Client: My target is a DUF427 domain-containing protein: MGNKNSRPSAKSGGASMKSASWNGATLASSDKTEVVEGNQYFPPESLKREYLEASTTTSTCPWKGQAHYYNLKVDGKVNKDAAFYYPQPKDAAKQIKDHVAFWKGVTVK

The starting antibody Fv, numbered sequentially along each chain, is: VH: QVQLQESGPGLVKPSQTLSLTCSFSGFSFSTNYYALGWIRQPSGKGLEWLAYITWDDYKEYNPSLKSRLTISKDTSKNQVSLKITSVTAADTAVYFCARFDHDRFAYWGQGTLVTVSS VL: DIQMTQSTSSLSASVGDRVTITCRASQRINNNLAWYQQKPGKAVKLLIYYADNLQSGVPSRFSGSGSGTDYTLTISSLQQEDFATYFCQQHSSYTPTFGQGTKLEIK

Predicted complex (target, then binder):
Amino acid sequence: MGNKNSRPSAKSGGASMKSASWNGATLASSDKTEVVEGNQYFPPESLKREYLEASTTTSTCPWKGQAHYYNLKVDGKVNKDAAFYYPQPKDAAKQIKDHVAFWKGVTVK
Amino acid sequence: QVQLQESGPGLVKPSQTLSLTCSFSGFSFSTNYYALGWIRQPSGKGLEWLAYITWDDYKEYNPSLKSRLTISKDTSKNQVSLKITSVTAADTAVYFCARFDHDRFAYWGQGTLVTVSS
Amino acid sequence: DIQMTQSTSSLSASVGDRVTITCRASQRINNNLAWYQQKPGKAVKLLIYYADNLQSGVPSRFSGSGSGTDYTLTISSLQQEDFATYFCQQHSSYTPTFGQGTKLEIK
């Protein structure tokens, strides 16, 4: 039996550069983001990890699995749990494994 | 604009199967990675999550109701359906569909009342 | 399952009042909590996510606070359109669960 459910087509025909910024810093920039639930998920190699601090916060999405979080730290200011990712995603979300999305006032454009 | 609208039979007799449909617009499972869920609210009671279905037909059910629930979708029609078998008066409720976004139900329909009565 | 308790089932208030609605979880939920507004015949409206973040398009008179097990929704100056039922929801565990709601009535 072949693949019974094909993944949605790549949105936006052309690779469009996306960037995430907060408090004057670029947190990530990539033309290889994945869009899931309207969130831009940045590949792990595109992250500026000097601005990321591991968080102990987790949450559970019934179809994506357990989410883990980073705090953002830029110029002494902290945005707690403003980045999230799925290190062991369920099969329906495997395309975003270790990719990072941003919320809580982070600008993605 | 994301919009969801539930439809259902209004009245169902005990022991029958309740069928509900959620029609949505502003997104499609063929172009977007989303999950839709069903939530119900019995009169004077709190909300109870029933089921999710994803863009790729993965399904999750509330464990306490799983044996009676079937969720399905028709991607080309932008519809999600829920069936509840062997209904009783306890299944009388307003039924909502909603789209999940990371940590919350970001968009809801207006709900449809279903009454189970002899 | 994590149980969500809203100890006040109904609350009477006047236009202009500052109103607080509380929600308590049976265990720590790490701010994984949302607040919703429900009016009869209308779609449920998301107000607050992650305990204290205002959803886009929601008036700034709404705010959320809390941590651990205890969370509050505050309406700083109640408006006519704010009479509704308010409920919280956690997503820290696999099964999302909801508070039973607090009905805000005009007095």
């Amino acid at each position: 039996m072949g693949n019974k459910n094909s993944r949605p087509s790549a949105k936006s025909g052309g690779a469009s550069m996306k960037s995430a910024s907060w408090n004057g810093a670029t947190l990530a920039s990539s033309d290889k983001t994945e869009v899931v639930e309207g969130n831009q998920y940045f590949p792990p190699e595109s992250l500026k990890r000097e601005y990321l601090e591991a968080s102990t916060t987790t949450s559970t999405c019934p179809w994506k699995g357990q989410a883990h979080y980073y705090n953002l730290k830029v110029d002494g200011k902290v945005n707690k749990d403003a980045a999230f990712y799925y290190p062991q995603p369920k099969d329906a979300a495997k395309q975003i494994k270790d990719h990072v999305a941003f919320w809580k006032g982070v600008t993605v454009k | 604009q994301v919009q969801l609208q539930e439809s259902g039979p209004g009245l169902v007799k005990p022991s029958q199967t309740l069928s509900l449909t959620c029609s949505f617009s502003g997104f499609s499972f063929s172009t977007n990675y989303y999950a839709l869920g069903w939530i119900r609210q019995p009169s004077g009671k709190g909300l109870e999550w029933l089921a999710y279905i994803t863009w790729d037909d993965y399904k999750e059910y509330n464990p306490s109701l799983k044996s009676r629930l079937t969720i399905s979708k028709d991607t080309s029609k932008n519809q999600v359906s829920l069936k509840i078998t062997s209904v009783t008066a306890a299944d009388t409720a307003v039924y909502f569909c909603a789209r999940f976004d990371h940590d919350r139900f970001a968009y809801w329909g207006q709900g449809t009342l279903v009454t189970v009565s002899s | 399952d994590i149980q969500m308790t809203q100890s006040t089932s109904s609350l009477s208030a006047s236009v202009g009042d500052r109103v607080t609605i509380t929600c308590r979880a049976s265990q720590r939920i790490n701010n994984n909590l949302a607040w919703y507004q429900q009016k009869p015949g209308k779609a449920v409206k998301l107000l607050i996510y992650y305990a204290d973040n205002l959803q886009s398009g929601v008036p700034s008179r709404f705010s959320g606070s809390g941590s651990g097990t205890d969370y509050t929704l505050t309406i700083s100056s109640l408006q006519q359109e704010d009479f509704a039922t308010y409920f919280c929801q956690q997503h820290s565990s696999y099964t999302p669960t909801f508070g039973q709601g607090t009905k805000l009535e005009i007095k």

How does it sit?

Consultant: All structures and outcomes here are computed rather than measured, and may be mistaken. Heavy-chain His102, in CDR-H3, lies against target Phe84, Tyr86 and Trp103, hydrogen-bonding to Tyr69 and Tyr86. The other heavy-chain loops cover target Glu37, Pro62, Trp63 and Ala92, while the light chain meets target Thr58 to Thr60, Trp103 and Lys104.

Client: Is heavy-chain Asp57Met with His102Val predicted to bind better?

Consultant: No, predicted comparable, so the start remains the incumbent. Heavy-chain Val102 loses the hydrogen bonds to target Tyr69 and Tyr86 but still touches Phe84, and new backbone bonds to target Lys64 and Glu37 may compensate. Neither residue at heavy-chain 57 makes lasting contact.

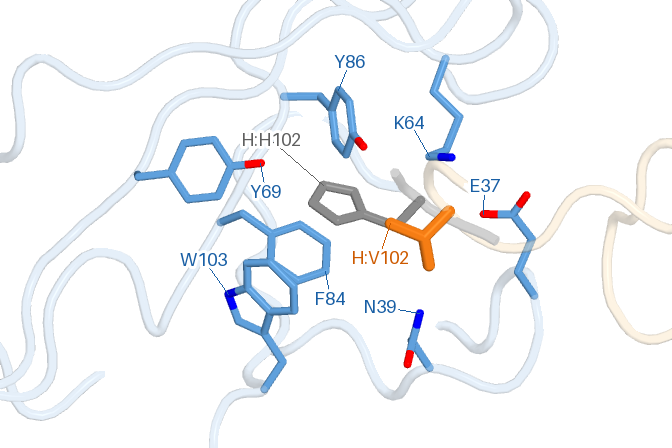
Heavy-chain His102Val (old side chain gray, new orange) among target residues (blue), including Tyr69, Phe84 and Tyr86. Throughout, dashed lines are the polar contacts of just the one model drawn; the text counts only contacts that most of the models share.

Client: Does heavy-chain His102Met with light-chain Ser93Asn bind better or worse?

Consultant: Worse; predicted binding drops. Light-chain Ser93 only grazes target Thr60, so losing the histidine is the likelier cause, but the variant cannot be placed reliably enough to tell.

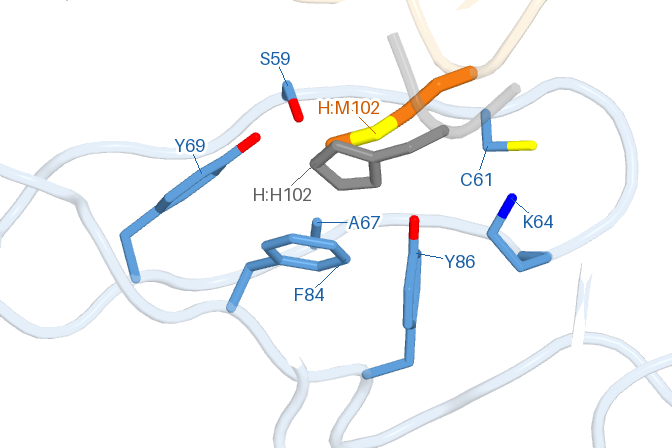
Heavy-chain His102Met with target Tyr69, Phe84 and Tyr86.

Client: What is your estimate for heavy-chain Tyr58Glu with light-chain Tyr94Asp?

Consultant: It greatly strengthens binding, by this estimate, and becomes the incumbent. The swapped residues hardly explain why: light-chain Asp94 still touches target Thr60, while heavy-chain Glu58 trades a hydrogen bond to target Lys90 for proximity to the like-charged Asp91. Heavy-chain Glu60 also loses its salt bridge. New contacts from heavy-chain Asp103 to target Ser59 and Cys61 may contribute.

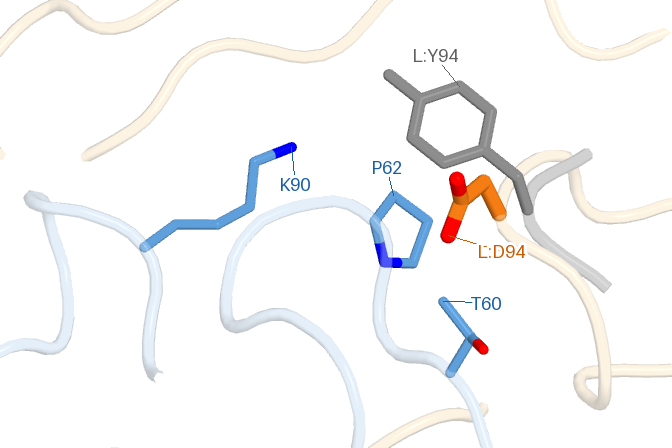
Light-chain Tyr94Asp with target Thr60, Pro62 and Lys90.

Client: With heavy-chain Thr31Leu and Asp101Gln, would binding get stronger?

Consultant: No, it is predicted to weaken. Heavy-chain Gln101 replaces a like-charge pairing with target Glu37 by a hydrogen bond to its backbone. However, the loop carrying heavy-chain Leu31 loses contacts with target Arg7, Pro8 and Ser9, perhaps outweighing that.

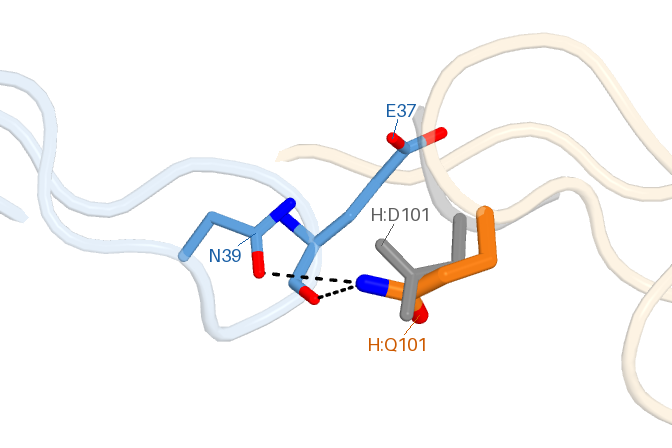
Heavy-chain Asp101Gln with target Glu37 and Asn39.

Client: Is heavy-chain Asp56Asn with Asp101Lys the better binder?

Consultant: No, predicted comparable. Heavy-chain Asn56 keeps target Ala92 and adds Asn5. Heavy-chain Lys101 loses the hydrogen bond to target Asn39 and, despite its positive charge, only brushes Glu37.

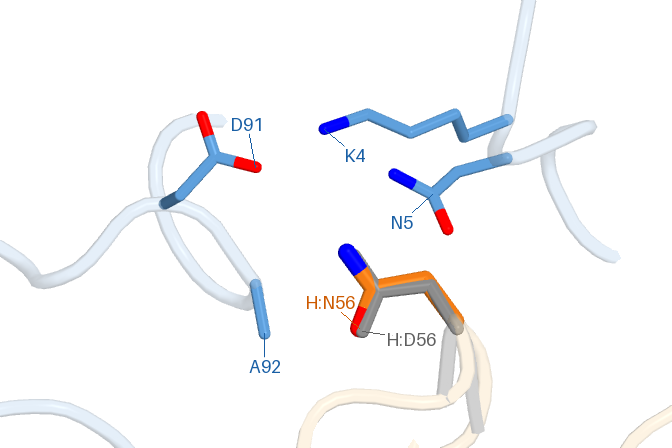
Heavy-chain Asp56Asn with target Asn5 and Ala92.

Client: I'm considering ordering heavy-chain Asp56Trp with His102Trp. Better or worse than the incumbent?

Consultant: Far worse in prediction, with no dependable placement. Tryptophan may be too bulky beside target Ala92, in the histidine's aromatic pocket, or both.

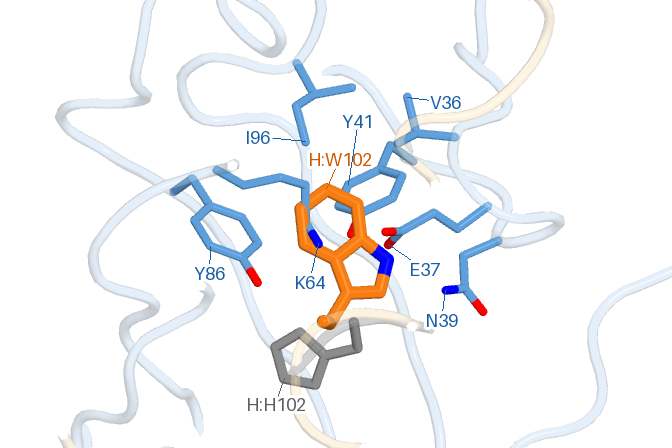
Heavy-chain His102Trp, overlaid on the earlier design's pose, with target Glu37, Lys64 and Tyr86.

Client: Do heavy-chain Ser30Met and Tyr33Glu strengthen, weaken or preserve binding?

Consultant: They weaken it, by this estimate. Heavy-chain Met30 loses the backbone bond to target Ser9. Heavy-chain Glu33 keeps its backbone bond to target Glu37 but releases Arg7 and Pro8, and heavy-chain Trp55 loses packing against target Pro8 and Ala92.

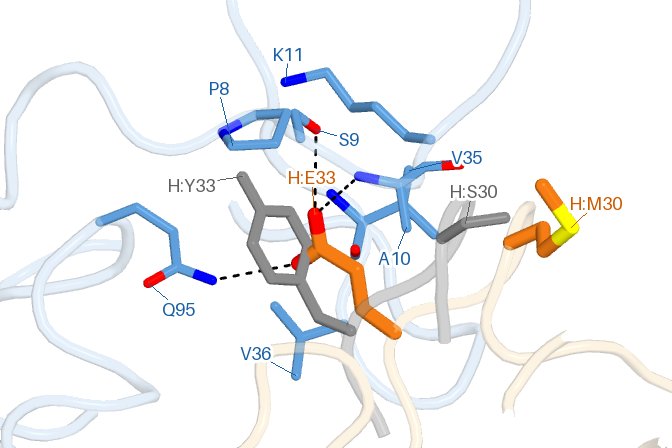
Heavy-chain Tyr33Glu and Ser30Met with target Pro8, Ser9, Val36 and Gln95.

Client: Would heavy-chain Tyr33Gly with Phe100Pro make binding stronger?

Consultant: Yes, it is expected to, and this design becomes the incumbent. Heavy-chain Gly33 keeps only the backbone bond to target Glu37, and heavy-chain Pro100 skims target Trp63 where phenylalanine rested against Pro62 and Trp63. Thinner contacts don't explain a gain; glycine's flexibility or proline's rigidity might favor a suitable loop shape.

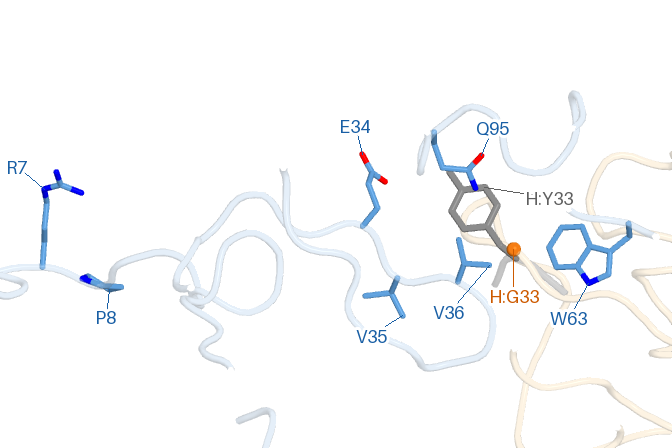
Heavy-chain Tyr33Gly with target Arg7, Pro8, Val36 and Gln95.

Client: Is heavy-chain Asp56Glu with light-chain Ser92Tyr predicted better?

Consultant: No, predicted worse. Both keep their contacts, with target Ala92 and Thr60 respectively. The cost may be indirect, as heavy-chain Trp55 comes away from target Trp63.

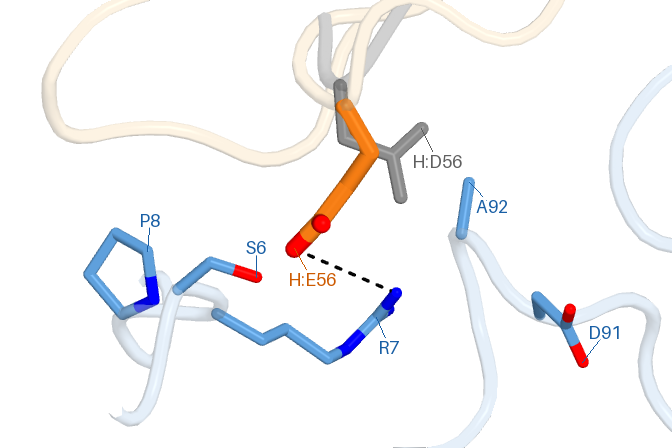
Heavy-chain Asp56Glu with target Asp91 and Ala92.

Client: Does heavy-chain Glu60Asp with Arg104Tyr bind better or worse?

Consultant: Far worse; predicted binding drops sharply. In this incumbent heavy-chain Glu60 again forms a salt bridge with target Lys90, which the shorter aspartate misses. Heavy-chain Tyr104 still meets target Trp103, but heavy-chain His102 loses packing against target Tyr86.

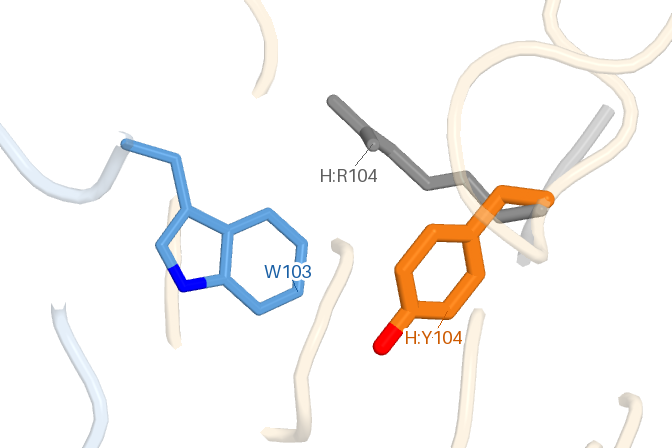
Heavy-chain Arg104Tyr with target Trp103.

Client: What is your estimate for heavy-chain Ala35Leu with His102Met?

Consultant: It greatly weakens predicted binding. Heavy-chain Met102 still touches target Phe84 and Trp103 but makes none of the histidine's hydrogen bonds. Heavy-chain Leu35 puts more bulk against target Trp63, and the binder shifts, shedding contacts with target Ala92.

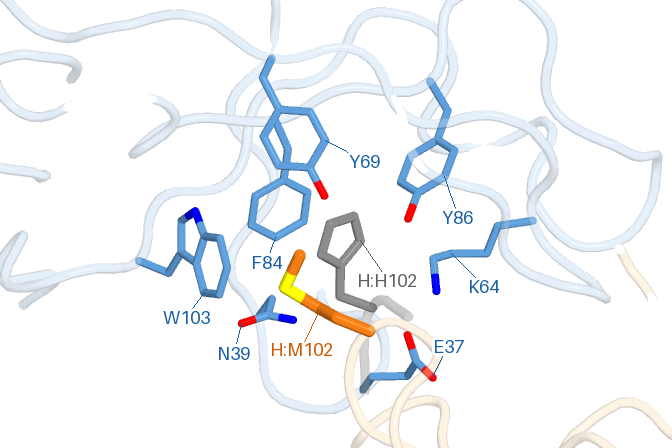
Heavy-chain His102Met with target Tyr69, Phe84, Tyr86 and Trp103.

Client: With light-chain Asn32Thr and Pro96Ala, would binding get stronger?

Consultant: Yes, in prediction, making this the incumbent. Light-chain Thr32 stays against target Ser59 without the bond to Thr58, and light-chain Ala96 lets go of target Pro62. Heavy-chain Pro100 now settles against target Trp63, so the swaps may allow closer seating.

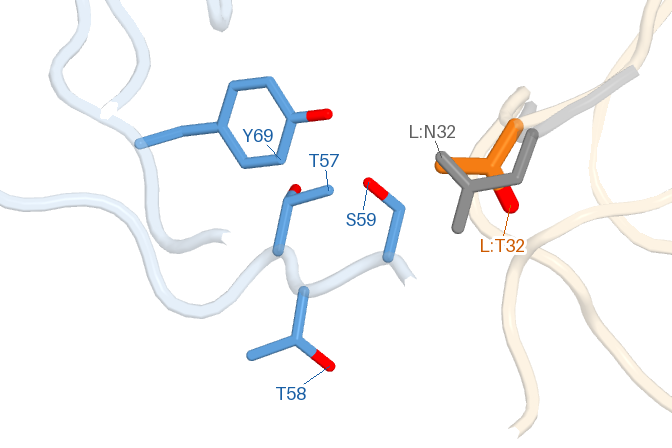
Light-chain Asn32Thr with target Thr58 and Ser59.

Client: Is heavy-chain Thr31Ala with Arg99Leu the better binder?

Consultant: No, predicted worse. Neither position has much target contact before or after, yet heavy-chain Trp55, Pro100 and His102 all lose interactions. Perhaps the original residues support the loops.

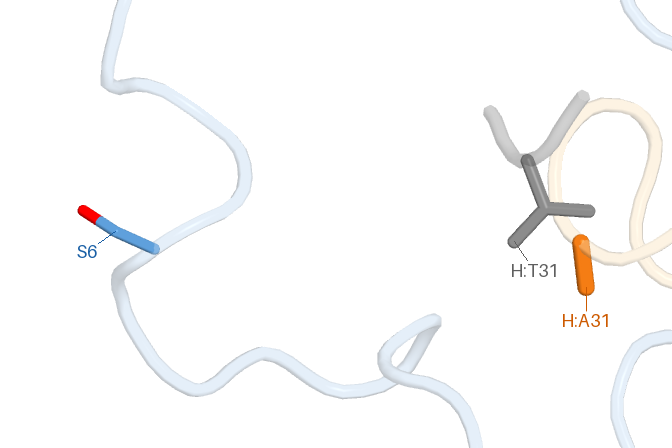
Heavy-chain Thr31Ala with target Ser6.

Client: And heavy-chain Arg99His with His102Ile, better or worse?

Consultant: Far worse, as modelled. Heavy-chain 99 still only grazes target Glu37. Heavy-chain Ile102 retains target Phe84 and Trp103 but loses every hydrogen bond, including the backbone ones valine made, which may explain their different fates.

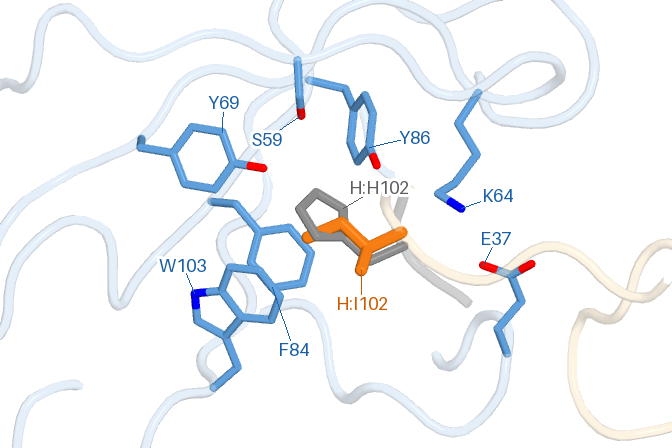
Heavy-chain His102Ile with target Glu37, Lys64, Phe84 and Trp103.

Client: Do heavy-chain Glu60Asp and light-chain Ser92Gly strengthen, weaken or preserve binding?

Consultant: They preserve it, by this estimate, and the incumbent stays. Light-chain 92 remains marginal beside target Thr58 to Thr60. The salt bridge to target Lys90 goes again, suggesting that heavy-chain Arg104Tyr drove the earlier drop, though no design isolates it.

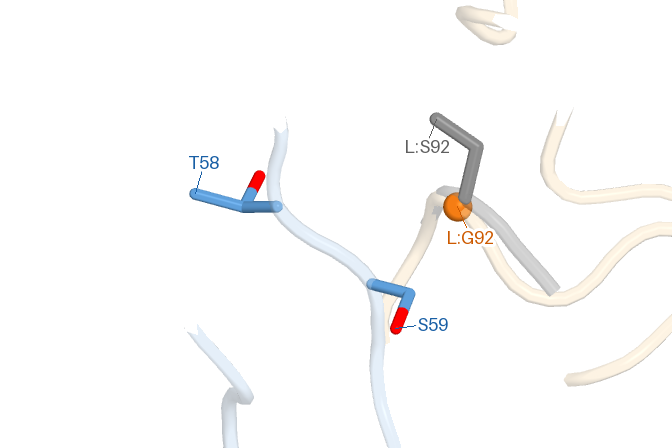
Light-chain Ser92Gly with target Thr58 and Ser59.

Client: Would heavy-chain Pro100Tyr with Arg104Met bind more strongly?

Consultant: No, it is expected to weaken greatly. The new side chains keep the contacts with target Pro62, Trp63 and Trp103, but heavy-chain His102 loosens from target Tyr86 and the bridge to target Lys90 breaks. CDR-H3 may be distorted.

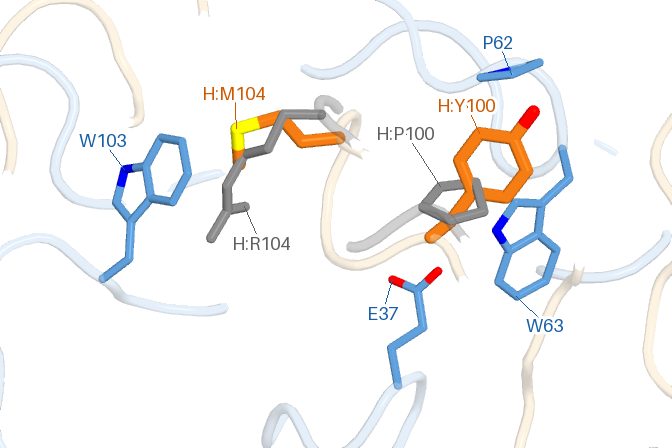
Heavy-chain Pro100Tyr and Arg104Met with target Pro62, Trp63 and Trp103.

Client: Is heavy-chain Tyr107Leu with light-chain Tyr49Met predicted better?

Consultant: No, predicted worse. Light-chain Met49 still touches target Trp103 but, lacking a hydroxyl, loses the bond to target Lys104's backbone. Contacts with target Ala92 also go. Heavy-chain 107 makes no lasting contact either way.

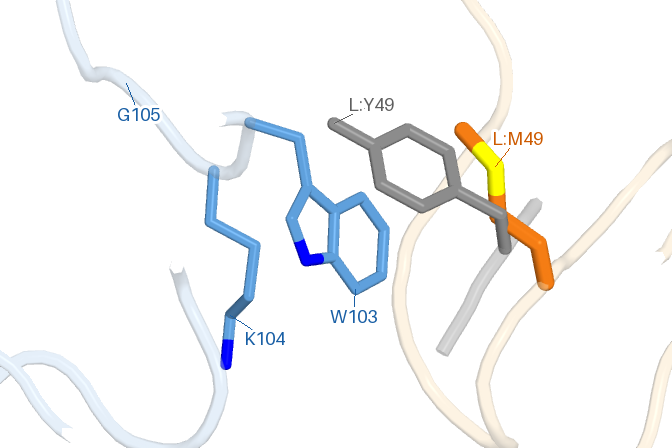
Light-chain Tyr49Met with target Trp103 and Lys104.

Client: Which design comes out best?

Consultant: The one carrying heavy-chain Tyr33Gly, Tyr58Glu and Phe100Pro with light-chain Asn32Thr, Tyr94Asp and Pro96Ala. It has a confidently modelled interface and is predicted to bind far better than the start: VH: QVQLQESGPGLVKPSQTLSLTCSFSGFSFSTNGYALGWIRQPSGKGLEWLAYITWDDEKEYNPSLKSRLTISKDTSKNQVSLKITSVTAADTAVYFCARPDHDRFAYWGQGTLVTVSS VL: DIQMTQSTSSLSASVGDRVTITCRASQRINNTLAWYQQKPGKAVKLLIYYADNLQSGVPSRFSGSGSGTDYTLTISSLQQEDFATYFCQQHSSDTATFGQGTKLEIK

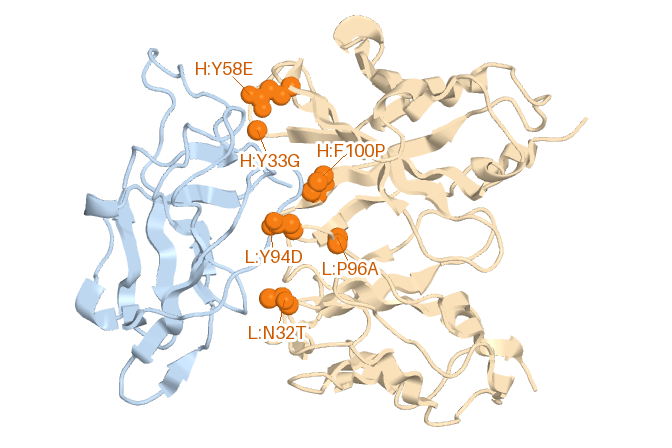
The final complex, target pale blue and binder pale orange, with changed side chains as orange spheres.

Client: What does this target want from a binder?

Consultant: The predictions favor histidine at heavy-chain 102, a polar ring that fits among target Phe84, Tyr86 and Trp103 while hydrogen-bonding to Tyr69 and Tyr86. They favor heavy-chain Arg104 and light-chain Tyr49 and Tyr50 around target Trp103, and compact heavy-chain Ala35 and Pro100 plus aromatic Trp55 against target Trp63. Heavy-chain 33 can hold target Glu37 through backbone alone, and the salt bridge to target Lys90 appears dispensable.

The gains come with smaller side chains, always swapped in pairs, so none earns sole credit. Avoid methionine, isoleucine or tryptophan at heavy-chain 102, where only the valine design holds level. Be wary of replacing heavy-chain Arg99 or Arg104, or of loosening heavy-chain Trp55 from target Trp63 and Ala92.